Student: Let's begin with the surface the antibody covers. The target is a YscO-like protein from Acidobacteriaceae, and the binding site is a patch of helices carrying many acidic side chains alongside a few greasy ones. These are the sequences, each chain numbered straight through from one.
Target: MPFVFRLQAILDQRIDLRKQAEDLLKSKEHELAAEKRTLRELEEAVETAAALYRRRRAERSRSGMSLGVPILIQNDSLIGLEMDVQEARSAVLSQQILVDQAVELVDEAKAVLASRRLEEEVLEKYRQKVKTQFEQEESYKEEREQDEIGSVIYLGKRART
Starting antibody, heavy chain then light chain: VH: QVQLVQSGAEVKKPGSSVKVSCKASGYTFTEYYLHWVRQAPGQGLEWMGVIDPKKGITDYNQRFKGRVTITADESTSTAYMELSSLRSEDTAVYYCARLPRSAREEDYWGQGTLVTVSS VL: DIVMTQTPLSLSVTPGQPASISCRSSRSVLNKYDILLLHWYLQKPGQSPQLLIYKASIRAIGVPDRFSGSGSGTDFTLKISRVEAEDVGVYYCSQGLQLPITFGQGTKLEIK

Predicted structure:
């Protein structure tokens, strides 16, 4: 007879929940990777802004020999570049907050997946135990049936003889 | 154990500057932001700014408009907050703090540094 | 800047009685992941502030379960089911959604 596990519907549900937890974890990992990519882009923007500020400041130092460019115009330009650098820095710090939240969501998804795996494993181990017991009982029944068939054939031969 | 130990109380004259230190121990200094928060006598909490000690990136409360400079020295695991052009209204207790990044982390605060600005 | 407004600013409570503190933000403190970046701190007399509630409703490590937080969007509540003498101090709400970090004015809790 084929083996039928009485709790198979529950096991199937646990398998589905584990697969859903795996998909959720992958989704959260994708979101984290995207936030980290944005962070790297913003860090590059800081360096770009800072490099421009440093270059323009160096140009002002050379032009400080008063060769025709109004100092007030140069100062306004440097003030604007300095503000750009600070704005870029603020964006990096704000993006790190999002990265931290995305990390927390990954960690939560990992914990859920671990729980779902454990719940599935417990029931699968029980299924294997019950299956082994069933197979042993089927094997014992087959041995008894062969012994009974043999005894009937033997007794029937003697009775005719 | 995480610990933030600040420098001692200071009395300053208006127009001068103060630099408060915050020495961190018990954790990897470069892995956490450090915040500076002040509290005037009988008043609430006011955020001053933050530093990423690894990258040296800072942001400041615009209310202080260029008077605040936050720095960090990785080799000594020490952060500094400098407030210039002091006024009497800058009299406050100044705290450094490591704020949590997740629900599983504790916050840690320095003991506070009283800065008194008087003529 | 996100303005945080607390009410009441002062609260006097008989020991064993409940207490409730309200905090309102000038804009939503919900981030793109549907996380409320609203925190509660307690500053006991003579001490530094310490975290009490993280993300509107999660008690910080070591905080008794008589403290609870709730709220949504812009309106938040801290509740103490039974006030004890050790609960005296000033309670602050704070938003962590954006810089600059901002705090409410504080609510001073006293025992009658």
């Amino acid at each position: 007879m084929p083996f039928v596990f009485r709790l198979q519907a529950i096991l199937d549900q646990r398998i589905d929940l584990r697969k859903q937890a795996e998909d959720l974890l992958k989704s959260k990992e994708h979101e984290l990777a995207a936030e980290k990519r944005t962070l790297r882009e913003l860090e590059e923007a800081v360096e770009t802004a800072a490099a421009l500020y440093r270059r323009r400041r160096a140009e002002r130092s050379r032009s400080g020999m008063s060769l025709g460019v109004p100092i007030l115009i140069q100062n306004d330009s440097l003030i604007g570049l300095e503000m750009d650098v600070q704005e870029a820095r603020s964006a990096v710090l704000s993006q790190q907050i999002l990265v931290d939240q995305a990390v927390e969501l990954v960690d939560e998804a990992k914990a859920v997946l671990a729980s779902r795996r454990l719940e599935e494993e417990v029931l699968e181990k029980y299924r294997q135990k019950v299956k082994t017991q069933f197979e042993q009982e089927e094997s014992y029944k087959e041995e008894r049936e062969q012994d009974e068939i043999g005894s009937v054939i033997y007794l029937g031969k003697r009775a005719r003889t | 154990q995480v610990q933030l130990v600040q420098s001692g109380a200071e009395v300053k004259k208006p127009g001068s500057s103060v630099k408060v230190s915050c020495k961190a121990s018990g954790y990897t200094f470069t892995e956490y932001y450090l915040h500076w928060v002040r509290q005037a006598p009988g008043q609430g909490l006011e955020w001053m700014g933050v530093i990423d000690p690894k990258k040296g990136i800072t942001d400041y409360n615009q209310r202080f408009k260029g008077r605040v400079t936050i720095t960090a020295d990785e080799s000594t695991s020490t952060a500094y907050m400098e407030l210039s052009s002091l006024r009497s209204e800058d009299t406050a207790v100044y705290y450094c703090a490591r704020l949590p990044r997740s629900a599983r982390e504790e916050d840690y605060w320095g003991q506070g540094t009283l800065v008194t600005v008087s003529s | 800047d996100i303005v945080m407004t607390q009410t009441p600013l002062s609260l006097s409570v008989t020991p064993g009685q409940p207490a409730s503190i309200s905090c309102r933000s000038s804009r939503s403190v919900l981030n793109k992941y549907d996380i409320l970046l609203l925190h509660w701190y307690l500053q006991k007399p003579g001490q530094s502030p310490q975290l009490l509630i993280y993300k509107a409703s999660i008690r910080a490590i070591g905080v008794p379960d008589r403290f609870s937080g709730s709220g949504s969007g812009t309106d938040f509540t801290l509740k103490i089911s039974r006030v004890e003498a050790e609960d005296v101090g000033v309670y602050y709400c704070s938003q962590g959604l954006q810089l600059p970090i901002t705090f409410g004015q504080g609510t001073k809790l006293e025992i009658k």
What holds the two together at the outset?

Tutor: Every structure and every effect on binding discussed here comes from a prediction model, not from a laboratory test. In the model, heavy-chain Tyr33 and Ile57 lie on a greasy strip around target Leu93, and heavy-chain Asp59 hydrogen-bonds to target Gln86 and Ser90. Lysines answer the acids: heavy-chain Lys55 pairs with target Glu43, light-chain Lys32 with Glu35 and light-chain Lys55 with Glu104. Heavy-chain Arg101 and Ser102, on CDR-H3, rest against target Asp100 and Glu104. Light-chain Tyr33 and Ile35, on CDR-L1, cover target Leu105 and its neighbours.

Student: The first trial joins heavy-chain R101S and S102R, on CDR-H3, with light-chain K55S and G96F. Would this variant outcompete the starting design?

Tutor: No, it would plausibly lose by a wide margin. Arg101 packed on target Asp100, and Ser101 hardly reaches it. Arg102 now packs on Asp100, leaving Glu104, which Ser102 had covered. Light-chain Ser55 loses the salt bridge to Glu104, and Phe96 finds no steady contact. Lost charge pairing may explain the drop, but the four substitutions can't be separated.

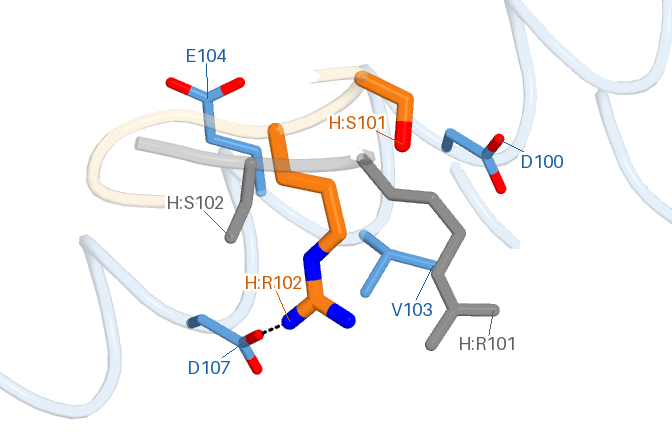
Heavy-chain R101S and S102R near target Asp100, Val103, Glu104 and Asp107, with the old side chains gray, the new ones orange and the target's residues blue. Dashes in these pictures mark polar contacts in a single prediction; only those that persist from model to model count as bonds in the text.

Student: Next, heavy-chain D52Q and I57V, on CDR-H2, come with light-chain N31P and L37I, on CDR-L1. Is that an upgrade?

Tutor: No, it's a predicted downgrade, and a large one. Ile57 packed on target Arg89, Val92 and Leu93, while the other three residues made only slight contact. The model can't place the variant reliably, so there are no new contacts to compare. Valine is smaller than isoleucine and may fill the greasy strip less well, though any of the four could be to blame.

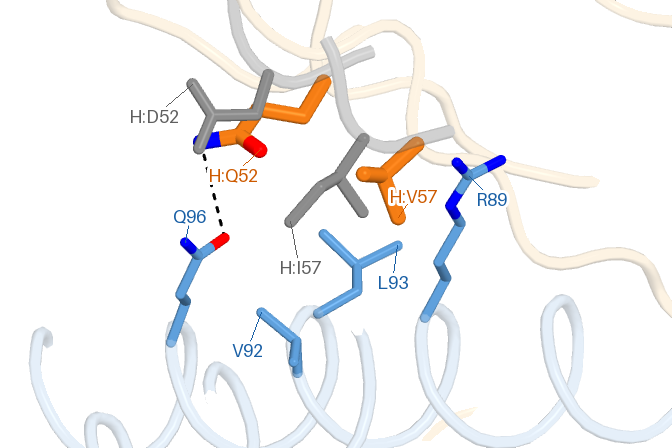
Heavy-chain D52Q and I57V beside target Arg89, Val92, Leu93 and Gln96.

Student: Now a single substitution on CDR-H3, heavy-chain S102M. Is it worth pursuing for binding?

Tutor: No, it is predicted to bind much worse than the working design, which is still the starting one. Ser102 sits against target Glu104. The model gives no trustworthy position for Met102, but a nonpolar side chain probably makes a poor neighbour for a charged glutamate.

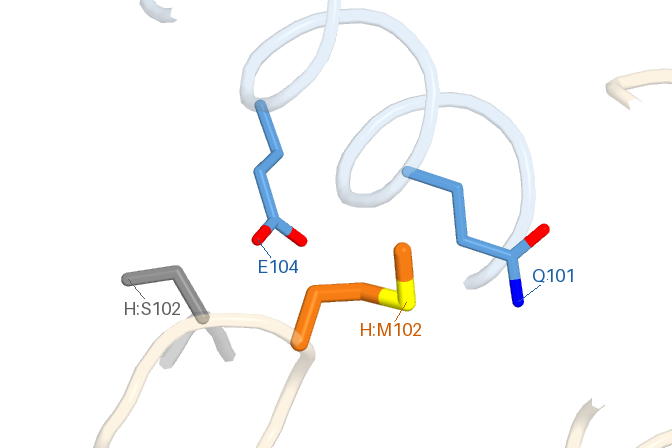
Heavy-chain S102M near target Gln101 and Glu104.

Student: I'd welcome your opinion on four together: heavy-chain Y33H, T58V and S102Y, plus light-chain N31H. Do they push affinity up or down?

Tutor: Down, and strongly, by the model's estimate. Tyr33 packed on target Leu93 and Gln96, Thr58 used its backbone to hydrogen-bond Gln86, and Ser102 covered Glu104. The variant's own pose is too uncertain to read. Histidine is smaller and more polar than tyrosine, which may suit Leu93 less, but nothing here isolates that change.

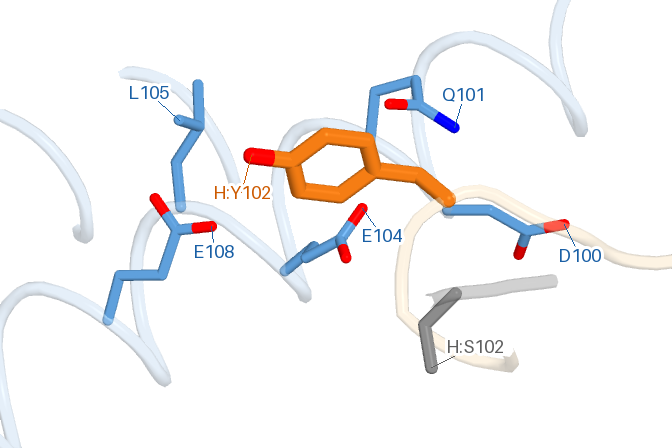
Heavy-chain S102Y, laid onto the earlier design's pose, near target Asp100, Gln101, Glu104, Leu105 and Glu108.

Student: Back to one position: would the heavy-chain S102P variant outcompete the working design?

Tutor: No, plausibly it would lose, again heavily. Ser102 packs on target Glu104, and the model is unsure where the proline variant sits. Like methionine, proline is nonpolar and offers a glutamate no charge or polar group, which may be part of the problem.

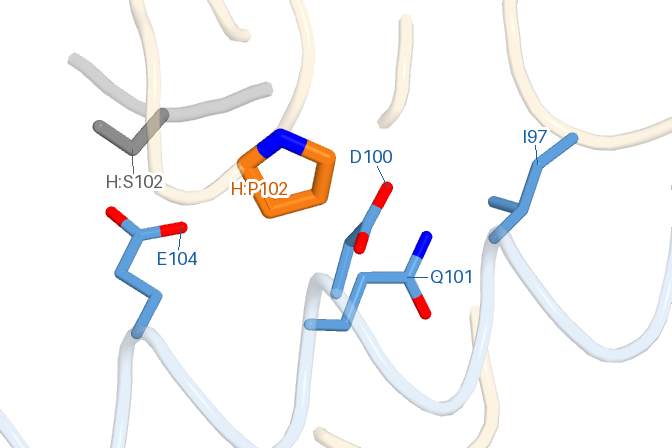
Heavy-chain S102P near target Ile97, Asp100, Gln101 and Glu104.

Student: Then heavy-chain A103R is joined by light-chain Y33V, I35S and K55N. Is this an upgrade?

Tutor: No, more of a sidegrade in the predictions, so the working design stays. Arg103 keeps Ala103's backbone hydrogen bond to target Glu104 and adds a salt bridge to Glu108. On the light chain, Val33 loses tyrosine's hydrogen bond to Glu35 but packs on Leu98, Ala102 and Leu105. Ser35 touches Gln101 and Leu105 only lightly, and Asn55 drops the salt bridge to Glu104. The gains and losses may roughly cancel.

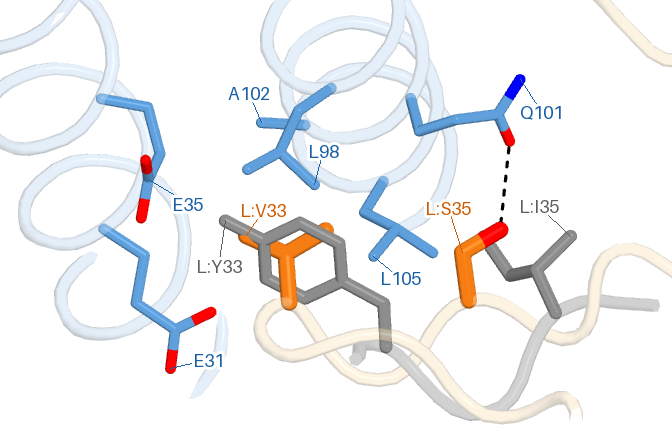
Light-chain Y33V and I35S near target Glu31, Glu35, Leu98, Gln101, Ala102 and Leu105.

Student: What about heavy-chain R101K alone, on CDR-H3? Is it worth pursuing for binding?

Tutor: Yes, it is predicted to bind better, and Lys101 joins the working design. Lysine packs on target Asp100 just as arginine did, keeping a positive charge beside an acid. Light-chain Lys55 also gains a hydrogen bond to target Gln101. These contacts only partly account for the gain.

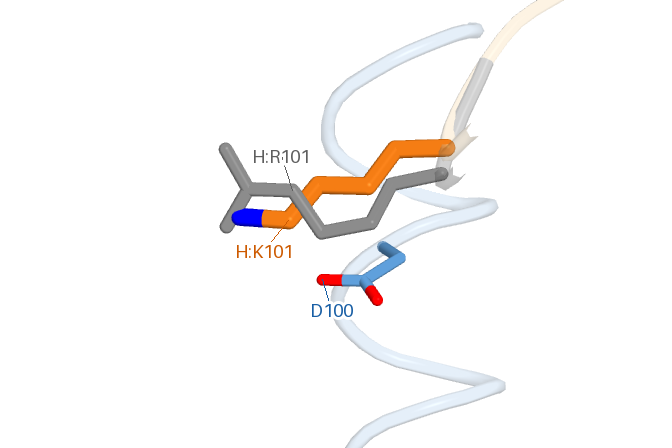
Heavy-chain R101K beside target Asp100.

Student: With Lys101 in place, consider heavy-chain K55W and D59L with light-chain Y33R and Y54H. Up or down?

Tutor: Down, with a large predicted loss. Lys55 had a salt bridge to target Glu43, Asp59 hydrogen-bonded to Gln86 and Ser90, and light-chain Tyr33 bonded to Glu35 and packed on Leu105. Tyr54 made only passing contact. The new pose isn't dependable, but tryptophan and leucine both remove charges that had partners, a likely though unproven cause.

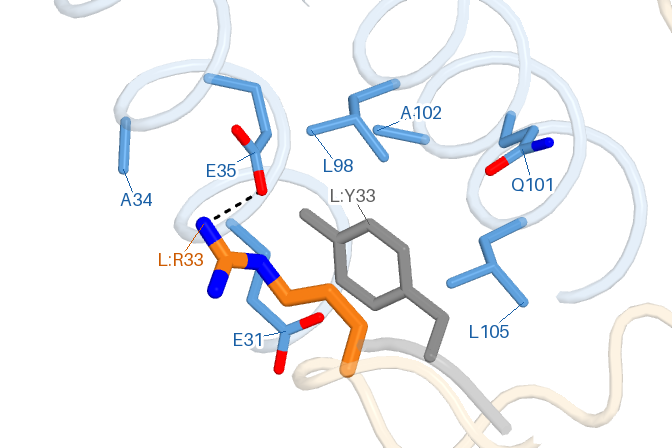
Light-chain Y33R near target Glu31, Ala34, Glu35, Leu98, Gln101, Ala102 and Leu105.

Student: Would heavy-chain D59Q and S102A, together with light-chain Y33H and I35V, outcompete the working design?

Tutor: No, the model expects it to lose badly. Asp59 held target Gln86 and Ser90, Ser102 lay on Glu104, light-chain Tyr33 engaged Glu35 and Leu105, and Ile35 covered Gln101. With no reliable placement for the variant, the contacts can't say which substitution does the harm.

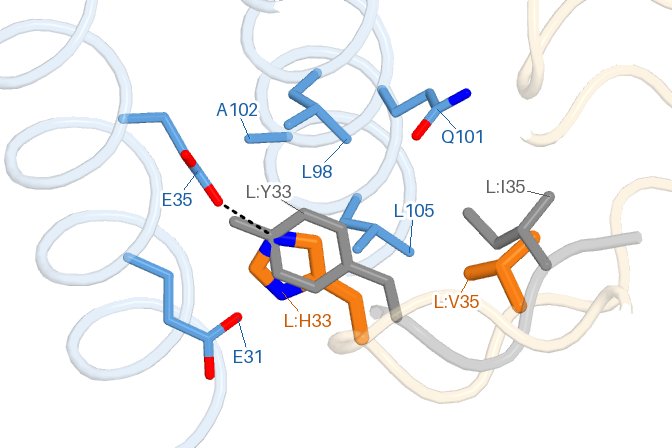
Light-chain Y33H and I35V near target Glu31, Glu35, Leu98, Gln101, Ala102 and Leu105.

Student: Take one of those by itself, then. Is light-chain Y33H an upgrade?

Tutor: No, a downgrade, and by prediction a large one even on its own. Tyr33 hydrogen-bonds to target Glu35 and packs on Leu105. The model doesn't settle on a position for His33, but a smaller, more polar ring may be a weaker partner for Leu105.

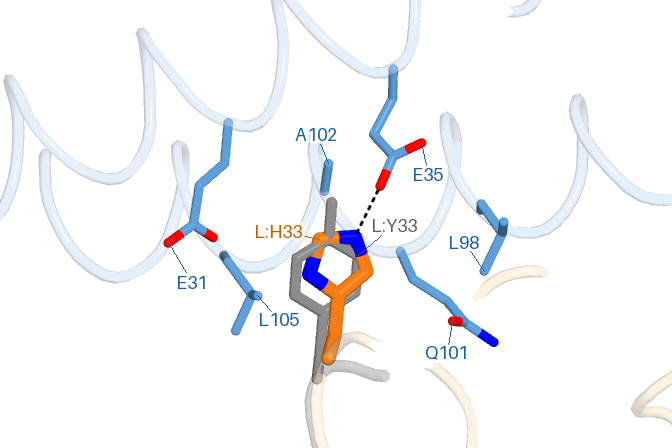
Light-chain Y33H near target Glu31, Glu35, Leu98, Gln101, Ala102 and Leu105.

Student: Is heavy-chain T58A, on CDR-H2, worth pursuing for binding?

Tutor: Not for binding; it's predicted to be essentially unchanged, and Thr58 stays. The hydrogen bond to target Gln86 comes from this residue's backbone, so it survives when the side chain is trimmed. Around target Gln101, light-chain Asn31 and Leu37 gain contacts while Lys55 loses its hydrogen bond.

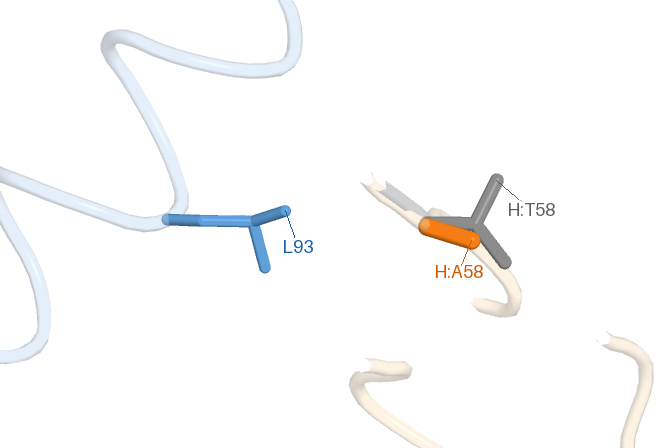
Heavy-chain T58A near target Leu93.

Student: And heavy-chain I57Y, also on CDR-H2: does it push affinity up or down?

Tutor: Up, according to the model, so Tyr57 joins Lys101 in the working design. Ile57 packed on target Arg89 and Leu93. Tyr57 covers both and also reaches Val46 and Val92, probably because the side chain is larger. There is a cost: heavy-chain Asp59 loses its hydrogen bond to Gln86 and its packing on Ser90 and Leu93.

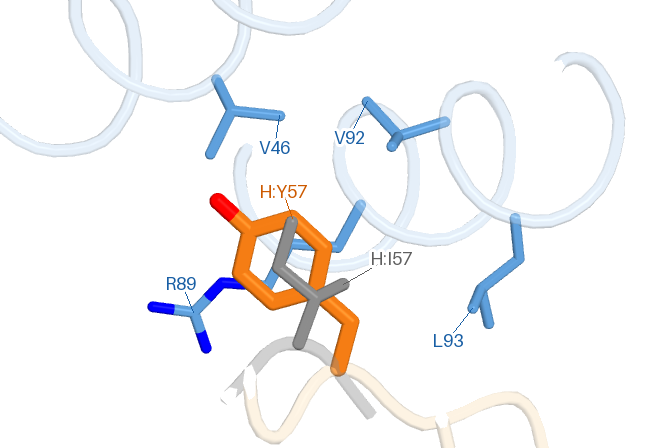
Heavy-chain I57Y near target Val46, Arg89, Val92 and Leu93.

Student: Next come heavy-chain S102K and R104Q with light-chain Y33L and L99F. Would that variant outcompete the working design?

Tutor: Yes, plausibly it would, and all four are carried forward. Lys102 still packs on target Glu104, now with a positive charge beside the acid. Light-chain Leu33 gives up the hydrogen bond to Glu35 but packs on Leu98, Gln101 and Ala102 as well as Glu31 and Leu105. Phe99 packs on Ile97, where Leu99 had only grazed Ser94. Residue 104 touches nothing steadily before or after. Better charge and greasy matching may help, but the credit can't be divided.

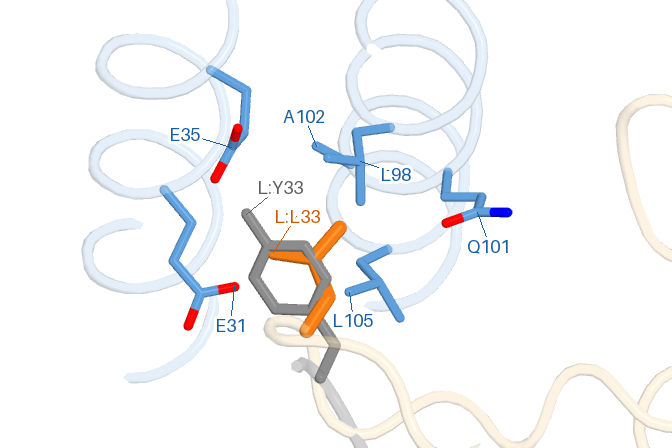
Light-chain Y33L near target Glu31, Glu35, Leu98, Gln101, Ala102 and Leu105.

Student: From there, heavy-chain Y33D, Y57F and E105G are combined with light-chain I58N. Is this an upgrade?

Tutor: No, a predicted downgrade, clear but not among the largest. Tyr33 had hydrogen-bonded to the backbone of target Leu93 and packed on Leu93 and Ile97; Asp33 only skims them. Phe57 keeps Val46, Arg89 and Val92 but loses Leu93. The other two positions have no steady contact either way. A small charged residue probably suits the greasy strip poorly, though the trial doesn't isolate Y33D.

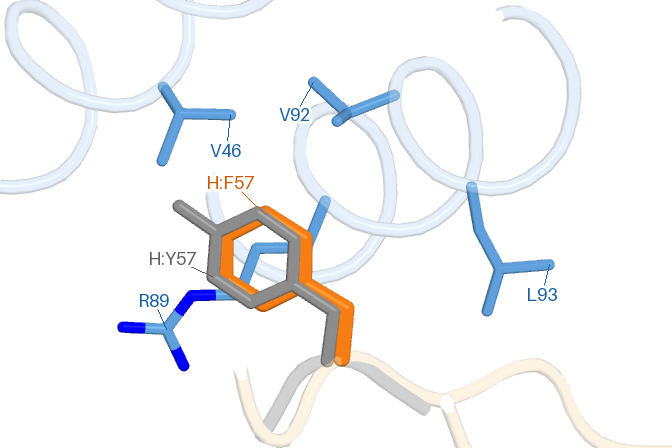
Heavy-chain Y57F near target Val46, Arg89, Val92 and Leu93.

Student: Is light-chain I35V, on CDR-L1, worth pursuing for binding?

Tutor: Not for binding; the prediction is about level, so Ile35 remains. Val35 still packs on target Leu105 but no longer on Gln101, while light-chain Asn31 picks up packing on Leu98. Both side chains are greasy and similar in size, which may be why little changes.

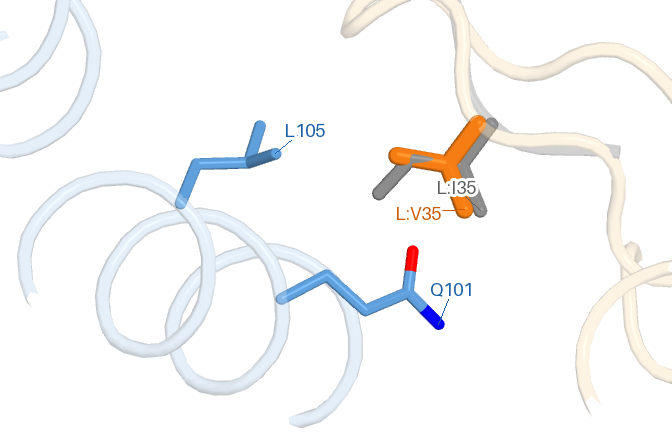
Light-chain I35V near target Gln101 and Leu105.

Student: Consider heavy-chain Y33F and Y57G with light-chain L33N and L37F. Up or down?

Tutor: Down, by a large predicted margin. Phe33 still packs on target Leu93 but lacks tyrosine's hydrogen bond to that residue's backbone. Gly57 barely meets Arg89 and Leu93, and light-chain Asn33 keeps only Leu105 of leucine's partners. Phe37 packs on Gln101 as Leu37 did. Lost greasy surface is a likely cause, shared among the substitutions in some unknown way.

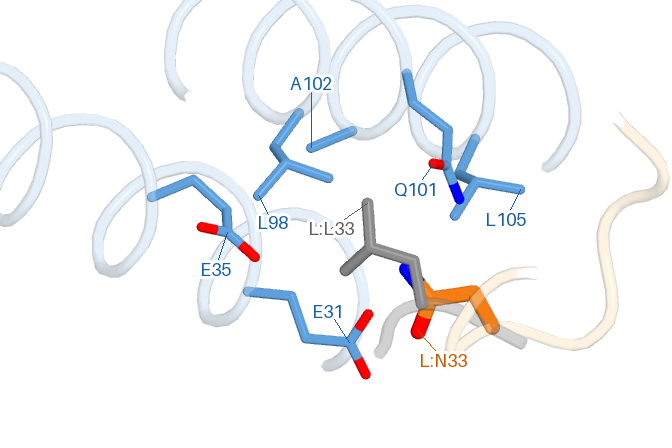
Light-chain L33N near target Glu31, Glu35, Leu98, Gln101, Ala102 and Leu105.

Student: So which design stands at the end?

Tutor: The one with heavy-chain R101K, I57Y, S102K and R104Q and light-chain Y33L and L99F. It is predicted to be far better than the starting antibody, though whether it really binds is unknown.
Final antibody, heavy chain then light chain: VH: QVQLVQSGAEVKKPGSSVKVSCKASGYTFTEYYLHWVRQAPGQGLEWMGVIDPKKGYTDYNQRFKGRVTITADESTSTAYMELSSLRSEDTAVYYCARLPKKAQEEDYWGQGTLVTVSS VL: DIVMTQTPLSLSVTPGQPASISCRSSRSVLNKLDILLLHWYLQKPGQSPQLLIYKASIRAIGVPDRFSGSGSGTDFTLKISRVEAEDVGVYYCSQGLQFPITFGQGTKLEIK

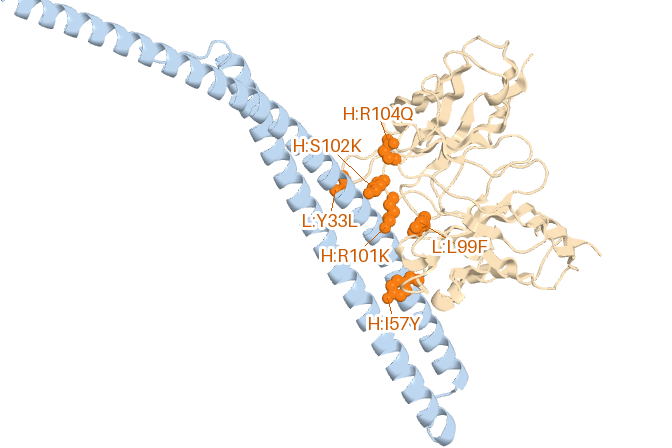
The whole final complex, target pale blue and antibody pale orange, with the side chains that differ from the start shown as orange spheres.

Student: What does this target want from a binder, then?

Tutor: The predictions favor a large aromatic at heavy-chain 57, where tyrosine alone brings a gain; valine, phenylalanine and glycine appear only in losing combinations. They also favor keeping Tyr33 on the heavy chain, since histidine, aspartate and phenylalanine all lose there, though always in company. Facing the acids, lysine does well at heavy-chain 101 by itself and at 102 within a winning set. Methionine or proline at 102 is best avoided, as each loses heavily alone. Heavy-chain Lys55 and Asp59 have charged or polar partners and look worth keeping, on evidence from mixed trials only. Light-chain Lys55 pairs with target Glu104, yet a combination without it drew level, so its weight is uncertain.

On the light chain, position 33 seems to want a greasy side chain: leucine is in a winning set and valine in an even one, while histidine alone loses badly. Position 35 accepts isoleucine or valine, and Phe99 gives target Ile97 a greasy partner. At heavy-chain 58 the backbone does the work, so alanine is tolerated. In short, the predictions favor greasy bulk around target Leu93 and Leu105, positive charge beside Asp100 and Glu104, and no trade that strips away either.